Tuning an antibody against a methyltransferase domain

The target is a methyltransferase domain-containing protein from Actinomycetota, possibly a single domain of it: MAETEGTRTFAVAGTTYDSFMGRYSVPLAALFADAAGVTTGRQAVDVGCGPGALTTVLVERLGADAVLACDPSPSFVQECSARLPGVAVREGRAEELPFADDVADLALAQLVLHFVSDAHRAAQEMARVVRPGGTVAACVWDFANGM

The starting binder is an antibody Fv: VH: QVQLQESGAELVRPGASVKLSCKASGYSFTRSTINWVKQRPGQGLEWIGNILVIIDDTNYNQKFKDKATLTVDKSSNTAYIQLSSPTSEDSAVYYCTRFSSSNFYWGQGTTLTVSA VL: DIQLTQSPALMSASPGEKVTMTCSASSSVYYMYWYQQKPRSSPKPWIYLTSKLASGVPARFSGSGSGTSYSLTISSMEAEDAATYYCQQFLLDILTFGGGTKLELK

The predicted pose of the binder on its target:
């Protein structure tokens, strides 16, 4: 069930996506981008970008100059940056995003919020970097089904 | 798709400041990352620096930190490189380039000749 | 700072010959990009993400490598392939170019 609260939308339940983990991150990223409303003309922040699966999809849809990304892992920052040279990729935790207020129209976190120490703080940061009227979206695993 | 058009060839005297331009046609140039590259005759490519406009960040190759100043005029959708106190070593072709999707797109280059 | 060393600096090949040129990085990188440049022209994207051909690049070209060692291969030299080829890496907003390999038709 998606919850919408002004600048915020939660992603689809994880059971449908468990079989994509690891091997199909790019197909999952395309579905997530569709659900989050990633359309031409918008700017996006990819929170917890990893090696760049969702980042790549965002670049394909929006252009590299409309995409920012971050990850707490220096090695993922380097890999994502090298894969997508036009994207500003920065080291940072979801709880303290390395971007200014209102820098984007969308903030997306694909399968990241399970790994943050303070998901509420992360959501606040995602809302902070998104302009009023923008969208905050997350795609999370549904572990409640005994996965 | 962005096209990059650079200013025409320039002939300048040593010490006369010079400013070269790179104008984009296409979307969101004012939010783009623009790189500048120098190529002396018969030589390889040297990265000068870039501007990441969306986050207001500018990076320079240390070799060019005191030579080049990179700016963007958002109202005219134009990036600039200004070269201070040019010498004959600054005679080169200057390219602007931008990453889009999977490739870097390059302007046609501007030839700068600094007379001896 | 990552340095890219291309070898050889200059080479010649006859039509039909297999051509291989290399790009060596001073430390591990994730991807390599290659450009073709002909006289009085801007560099043209040729190979991206190590092994993917840019639009319009003939299938006789290929790229490979990982870590510190990368190569560009032409399976069968054509006259139009005579050019200078540059490797390039991008890491944390910094571009680095190799010195180039000039490929001449013999």
């Amino acid at each position: 069930m998606a919850e919408t609260e002004g600048t915020r939308t939660f992603a689809v339940a994880g059971t449908t996506y468990d079989s994509f983990m690891g091997r199909y991150s790019v197909p999952l990223a395309a579905l997530f981008a569709d659900a989050a409303g990633v359309t031409t003309g918008r700017q996006a922040v990819d929170v917890g970008c990893g090696p760049g699966a969702l980042t790549t999809v965002l670049v394909e849809r929006l252009g590299a100059d409309a995409v920012l990304a971050c990850d707490p892992s220096p090695s993922f920052v380097q890999e994502c940056s090298a894969r997508l040279p036009g994207v500003a990729v920065r080291e940072g935790r979801a709880e303290e995003l390395p971007f200014a207020d209102d820098v984007a129209d969308l903030a997306l976190a694909q399968l990241v919020l399970h790994f943050v120490s303070d998901a509420h703080r992360a959501a606040q940061e995602m809302a902070r970097v998104v302009r009023p009227g923008g969208t905050v979206a997350a795609c999370v695993w549904d572990f409640a089904n005994g996965m | 798709q962005v096209q990059l058009q650079e200013s025409g060839a320039e002939l300048v005297r040593p010490g006369a400041s010079v400013k070269l331009s790179c104008k984009a046609s296409g979307y969101s140039f004012t939010r783009s990352t623009i790189n500048w590259v120098k190529q002396r005759p018969g030589q390889g490519l040297e990265w000068i620096g870039n501007i990441l406009v969306i986050i207001d960040d500018t990076n320079y190759n240390q070799k060019f930190k005191d030579k080049a100043t990179l700016t963007v005029d958002k109202s005219s959708n134009t990036a600039y490189i200004q070269l201070s106190s040019p010498t004959s070593e600054d005679s080169a072709v200057y390219y602007c380039t931008r990453f889009s999707s999977s490739n870097f797109y390059w302007g046609q280059g501007t030839t700068l000749t600094v007379s001896a | 700072d990552i340095q890219l060393t291309q070898s050889p600096a200059l080479m010649s090949a006859s039509p039909g010959e297999k051509v291989t040129m290399t790009c060596s990085a001073s430390s591990s990188v994730y991807y390599m990009y290659w450009y073709q440049q002909k006289p009085r022209s801007s560099p043209k994207p040729w190979i991206y993400l190590t092994s993917k051909l840019a639009s319009g690049v003939p299938a006789r070209f290929s790229g490979s490598g990982s870590g510190t060692s990368y190569s560009l291969t032409i399976s069968s030299m054509e006259a139009e392939d005579a050019a200078t080829y540059y490797c390039q890496q991008f890491l944390l907003d910094i571009l680095t170019f190799g010195g180039g390999t000039k490929l001449e038709l013999k």

Antibody residues carry H: for the heavy chain or L: for the light chain, and target residues have no prefix. Numbering is sequential along each chain and follows no antibody scheme.

At the starting site, the light chain covers a helix bearing Q78, S81, A82 and R83, and both chains meet the following loop at P85. The heavy chain also lies against L68 and A88 on the target's strands, while D65 and R90 provide partners for salt bridges.

All structures and changes in binding described here are computed predictions, not measurements. Each mutant is compared with the parent, meaning the best design so far.

1. What comes of D to E at position H:57 in CDR-H2, together with S to Y at position H:100 in CDR-H3? Result: the mutant outperforms the starting design in silico and becomes the parent. The longer acid keeps the salt bridge to R90, and the tyrosine grazes D65 where serine had no steady contact. Elsewhere, H:I54 reaches V103 and L:Y30 engages R83, while H:S32 lets go of D65, H:L52 of A88 and H:F99 of A64. Neither substitution can be credited alone.

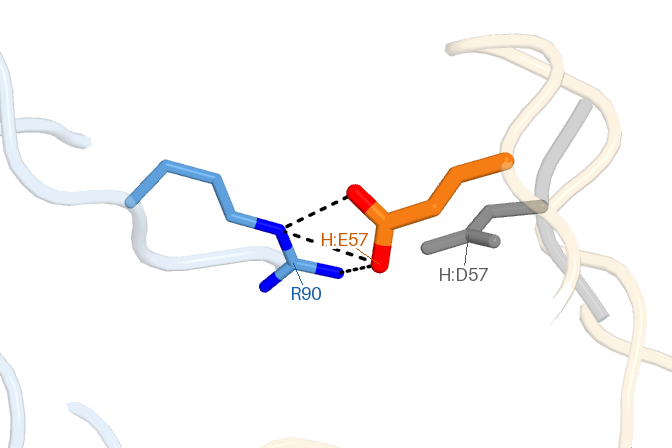
D to E at position H:57 beside R90, with the old side chain in gray, the new one in orange and the target in blue. These views use one predicted model apiece and draw its polar contacts as dashes; the text goes by what most predictions agree on, which may be fewer bonds.

2. How does L to I at position L:92, in CDR-L3, fare? Result: it ranks lower, and the parent stays. The parent's leucine rests against V77 and S81. Isoleucine keeps the backbone hydrogen bond to S81 but leans on Q78 instead, and H:I54 loses touch with L68. The two side chains are the same size, so branching next to the backbone may be what suits this helix less well.

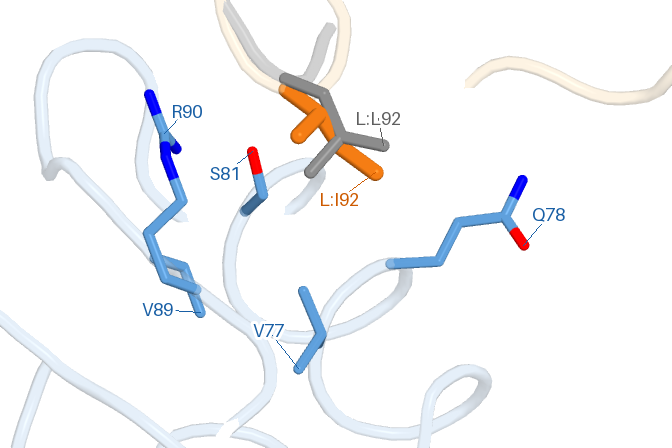
L to I at position L:92, with target residues V77, Q78 and S81.

3. What about L to N at position L:92? Result: this mutant is less likely to bind, by the model, and is set aside. Asparagine hydrogen-bonds to S81, but it too trades packing on V77 and S81 for Q78. The hydrogen bond from L:Y30 to R83 disappears, as does the contact of L:F90 with G86. A polar amide seems a poor stand-in for leucine's nonpolar surface.

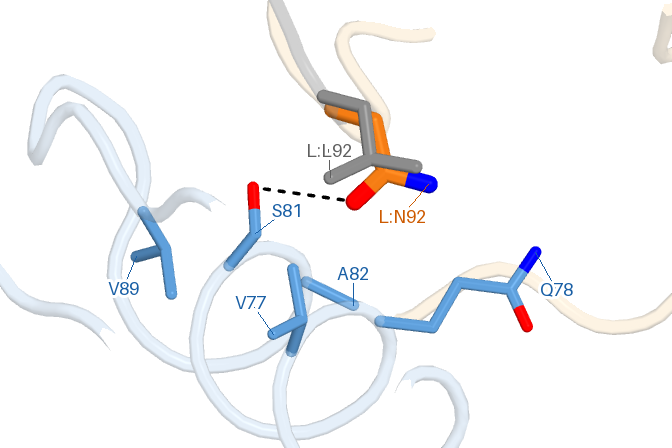
L to N at position L:92, near V77, Q78, S81 and A82.

4. What follows from Y to H at position L:31 in CDR-L1, plus F to P at position L:90 in CDR-L3? Result: the pair ranks about level with the parent and is not kept. Histidine preserves the packing on R83 and P85 and adds a hydrogen bond to the R83 backbone. Proline holds P85 but gives up G86, while L:Y30 picks up E79 and L:Y33 picks up P85. Gains and losses may cancel, or both substitutions may matter little.

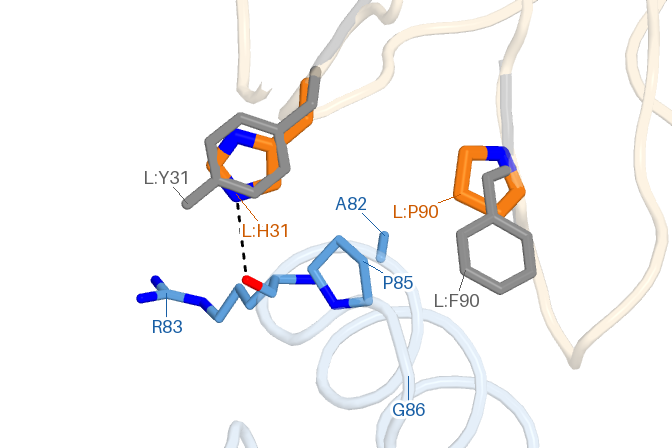
Y to H at position L:31 and F to P at position L:90, with A82, R83, P85 and G86.

5. What does F to L at position H:99, in CDR-H3, do? Result: it is expected to reduce affinity, so phenylalanine stays. The ring lies across P85 and G86, whereas leucine reaches only P85. Other contacts go too: H:I54 with L68, L:F90 with G86 and L:L91 with S81. A proline followed by a glycine offers a shallow surface, which a flat ring plausibly covers better than a branched chain.

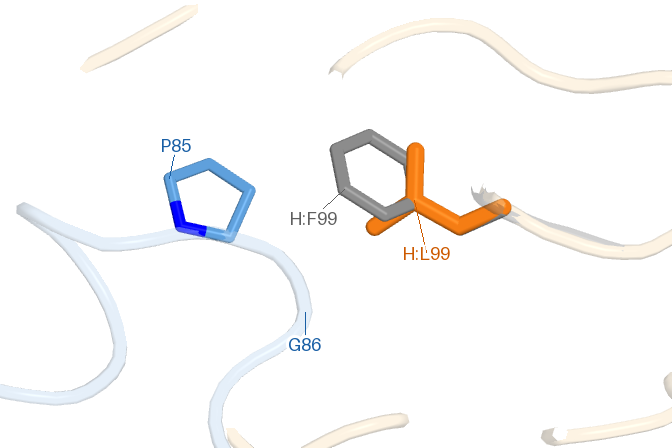
F to L at position H:99, next to P85 and G86.

6. How do I to L at position H:54 in CDR-H2 and F to Y at position H:99 work together? Result: predicted binding is essentially unchanged, and the parent is retained. Leucine touches L68 and V103 as isoleucine does, and tyrosine takes over the contacts with P85 and G86. H:R31 gains a hydrogen bond to the L62 backbone. Each substitution conserves the side chain's character, which probably explains the tolerance.

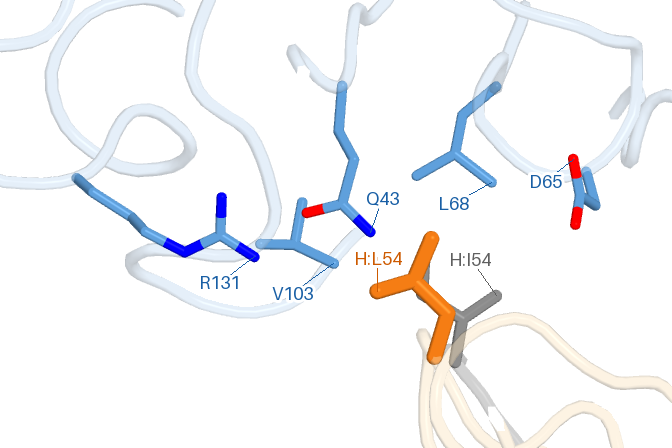
I to L at position H:54, among Q43, D65, L68 and V103.

7. What is the effect of D to G at position L:93, in CDR-L3? Result: the mutant ranks far lower and is discarded. Aspartate forms a salt bridge with R90, while glycine has no side chain and makes no lasting contact. Nothing else at the interface changes, so the missing charge pair is the likeliest cause, although glycine might also loosen the loop.

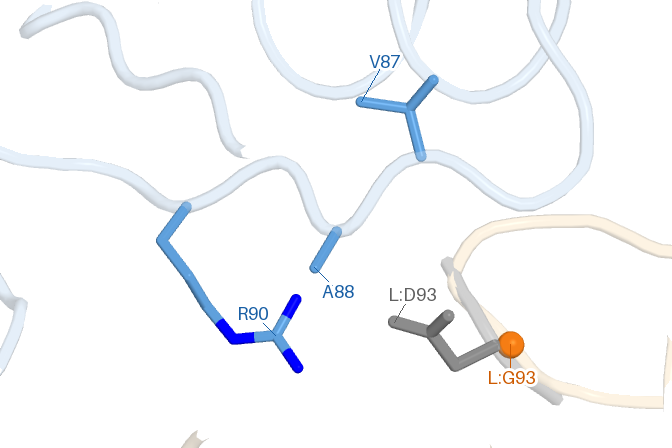
D to G at position L:93, with V87, A88 and R90.

8. What does F to Y at position H:99 do by itself? Result: it performs about the same in silico and is not carried forward. Tyrosine covers P85 and G86 just as phenylalanine does, suggesting that the ring matters and the hydroxyl adds little. H:I54 slips off L68 here without an evident cost, so that loss is a weak explanation for other mutants' outcomes.

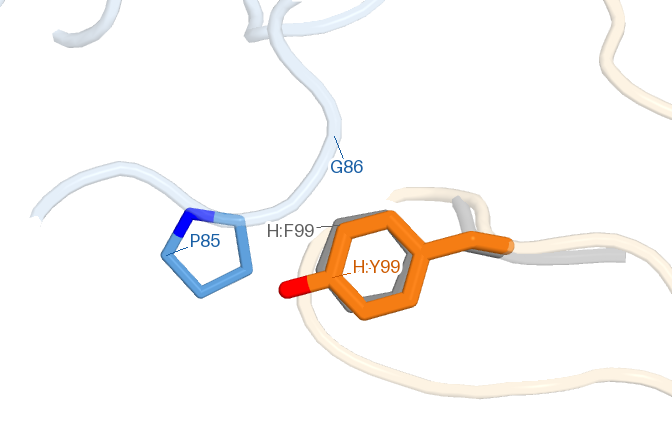
F to Y at position H:99, beside P85 and G86.

9. Where does R to Y at position H:31, in CDR-H1, lead? Result: the mutant underperforms in silico, and arginine remains. In the parent, the arginine lies along Q43, D65 and A66 and forms a salt bridge with D65. Tyrosine touches the same residues but carries no positive charge. With the packing preserved, the comparison points to charge as the useful feature.

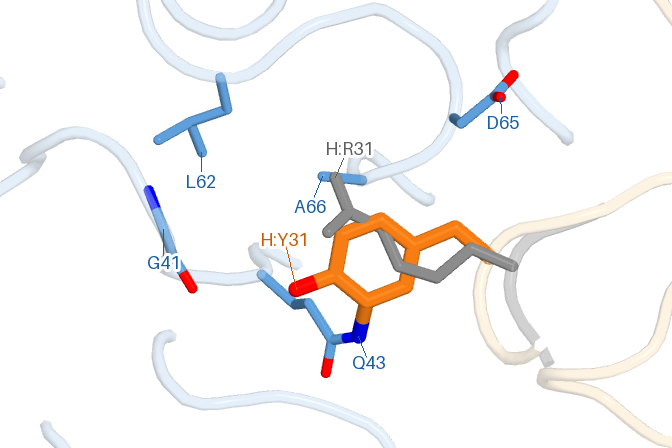
R to Y at position H:31, near Q43, D65 and A66.

10. How does L to F at position L:92 compare? Result: the model finds it less likely to bind, and leucine is kept. The ring contacts Q78 and S81, without leucine's contact with V77 or the backbone hydrogen bond to S81. L:Y30 also loses its hydrogen bond to R83, L:F90 leaves G86 and L:L91 leaves Q78. The extra bulk may unseat the loop from the helix.

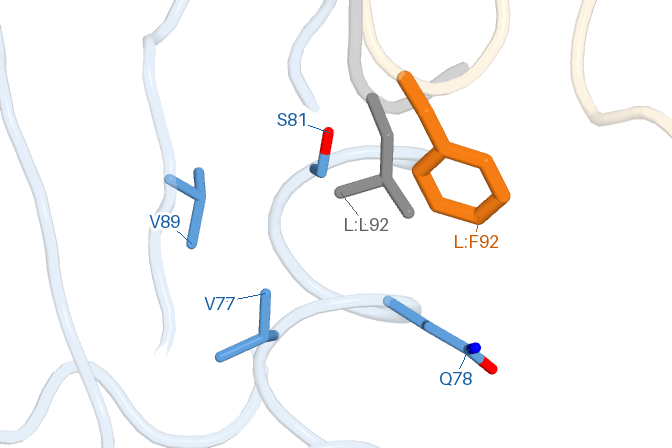
L to F at position L:92, with V77, Q78, S81 and V89.

11. What happens with F to I at position H:99? Result: affinity is expected to fall, so the parent stands. Isoleucine still touches P85 and G86, so merely reaching them is apparently insufficient. H:I54 loses V103, H:I55 loses the target's F99, and L:Y30 swaps its hydrogen bond with R83 for one to the S75 backbone. New packing of L:Y30 on Q78 and H:F104 on P85 does not make up the difference. A preference for an aromatic face would fit the leucine, tyrosine and isoleucine results alike.

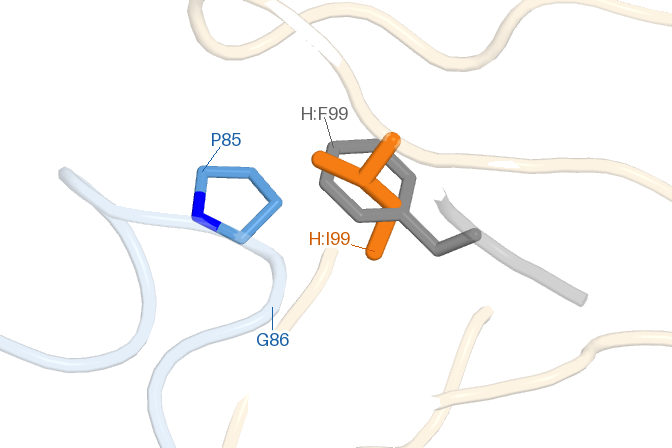
F to I at position H:99, alongside P85 and G86.

12. What about F to M at position H:99 combined with D to L at position L:93? Result: this mutant underperforms by a wide margin in silico and is dropped. The model cannot place it reliably on the target, so its contacts are unknown. It lacks both the ring over P85 and G86 and the acid that pairs with R90. Earlier mutants suggest that either loss could hurt, but their shares cannot be separated.

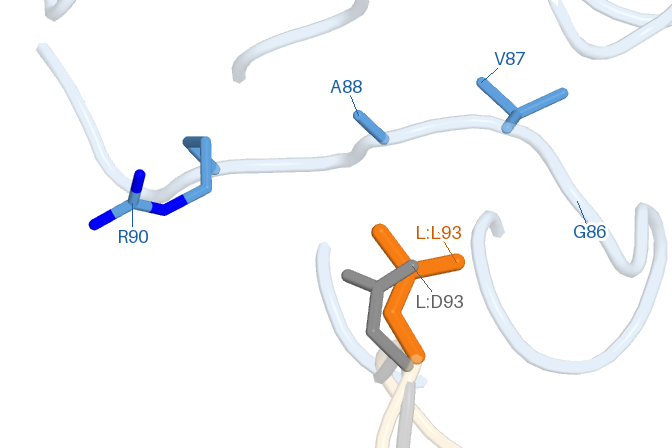
D to L at position L:93, with G86, V87, A88 and R90.

13. What do Y to R at position H:27 in CDR-H1 and L to E at position L:49 in CDR-L2 bring? Result: together they rank lower, and neither is adopted. The parent's tyrosine packs against D65 and hydrogen-bonds to it, and its leucine just brushes P85. Neither replacement finds a steady partner, and H:I54 comes away from L68. Putting arginine near an acid does not guarantee a salt bridge, though either substitution could be responsible for the drop.

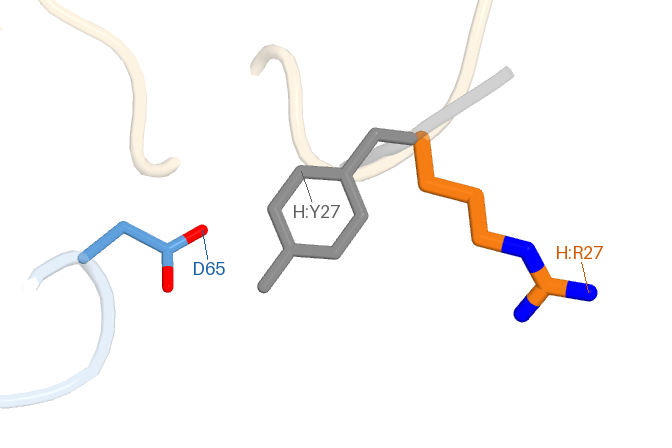
Y to R at position H:27, shown with D65.

14. What is the outcome of Y to G at position L:30, in CDR-L1? Result: it is expected to enhance affinity, and this mutant becomes the parent. Tyrosine lies against A82 and R83 and hydrogen-bonds to R83, whereas glycine only skims A82. The contacts do not explain the gain. Perhaps removing the ring relieves crowding at the helix, or glycine lets the loop adopt a more comfortable shape.

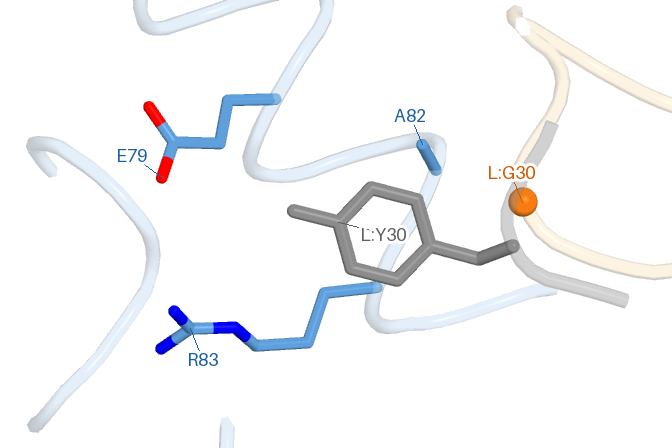
Y to G at position L:30, near E79, A82 and R83.

15. How does the model treat I to R at position H:54 with M to I at position L:32, in CDR-L1? Result: the mutant is about as likely to bind as the parent, by the model, and is not taken up. Arginine keeps L68, gives up V103, and extends along Q43, A66 and V67, hydrogen-bonding to the backbones of D65 and A66. Position L:32 makes no steady target contact either way. The cost of partly burying a charge may offset the new bonds.

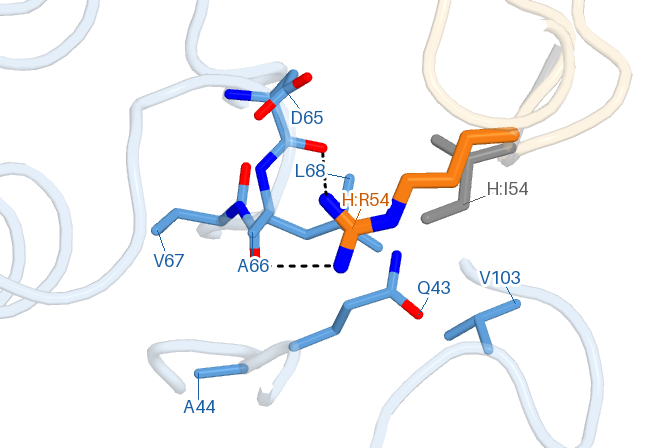
I to R at position H:54, among Q43, D65, A66, V67, L68 and V103.

The best design overall is mutant 14, which ranks far higher than the start in silico. It carries D to E at position H:57, S to Y at position H:100 and Y to G at position L:30, and its interface is predicted with confidence.

Its sequence is: VH: QVQLQESGAELVRPGASVKLSCKASGYSFTRSTINWVKQRPGQGLEWIGNILVIIDETNYNQKFKDKATLTVDKSSNTAYIQLSSPTSEDSAVYYCTRFYSSNFYWGQGTTLTVSA VL: DIQLTQSPALMSASPGEKVTMTCSASSSVGYMYWYQQKPRSSPKPWIYLTSKLASGVPARFSGSGSGTSYSLTISSMEAEDAATYYCQQFLLDILTFGGGTKLELK

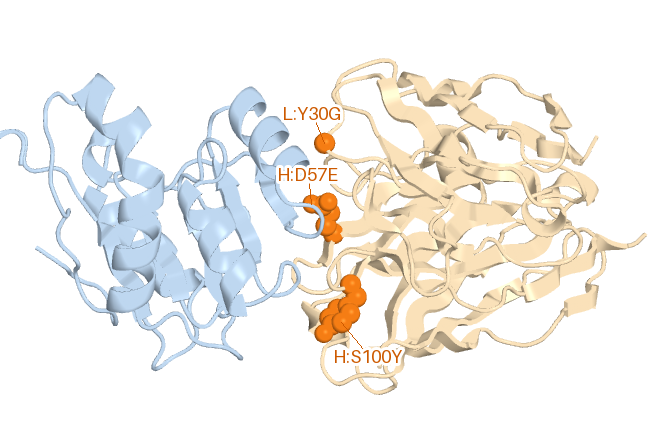
The whole final complex, with the target in pale blue, the binder in pale orange and the side chains that differ from the start as orange spheres.

So what does this target want from a binder? The predictions favor opposite charges facing R90 and D65. The acids L:D93 and H:E57 pair with R90, and both mutants lacking L:D93 rank far lower. The arginines H:R31 and H:R98 pair with D65, with H:Y100 packed alongside, and a neutral ring at H:31 does not match the arginine.

Elsewhere, the model favors particular nonpolar shapes. Position H:99 does best with an aromatic ring over P85 and G86, either phenylalanine or tyrosine. Position L:92, against S81, prefers leucine to isoleucine, asparagine or phenylalanine. H:I54 and H:I55 cover the hydrophobic patch of L68, V103 and the target's F99, while L:Y31, L:F90 and L:L91 line the helix and P85. Of these, H:54, L:31 and L:90 appear tolerant of change, although they are varied only in paired substitutions.

The predictions argue against removing the paired charges, putting an aliphatic side chain at H:99, or combining arginine at H:27 with glutamate at L:49. They also caution against adding contacts for their own sake: at L:30, the model prefers a glycine that hardly meets the target to a tyrosine that packs against it.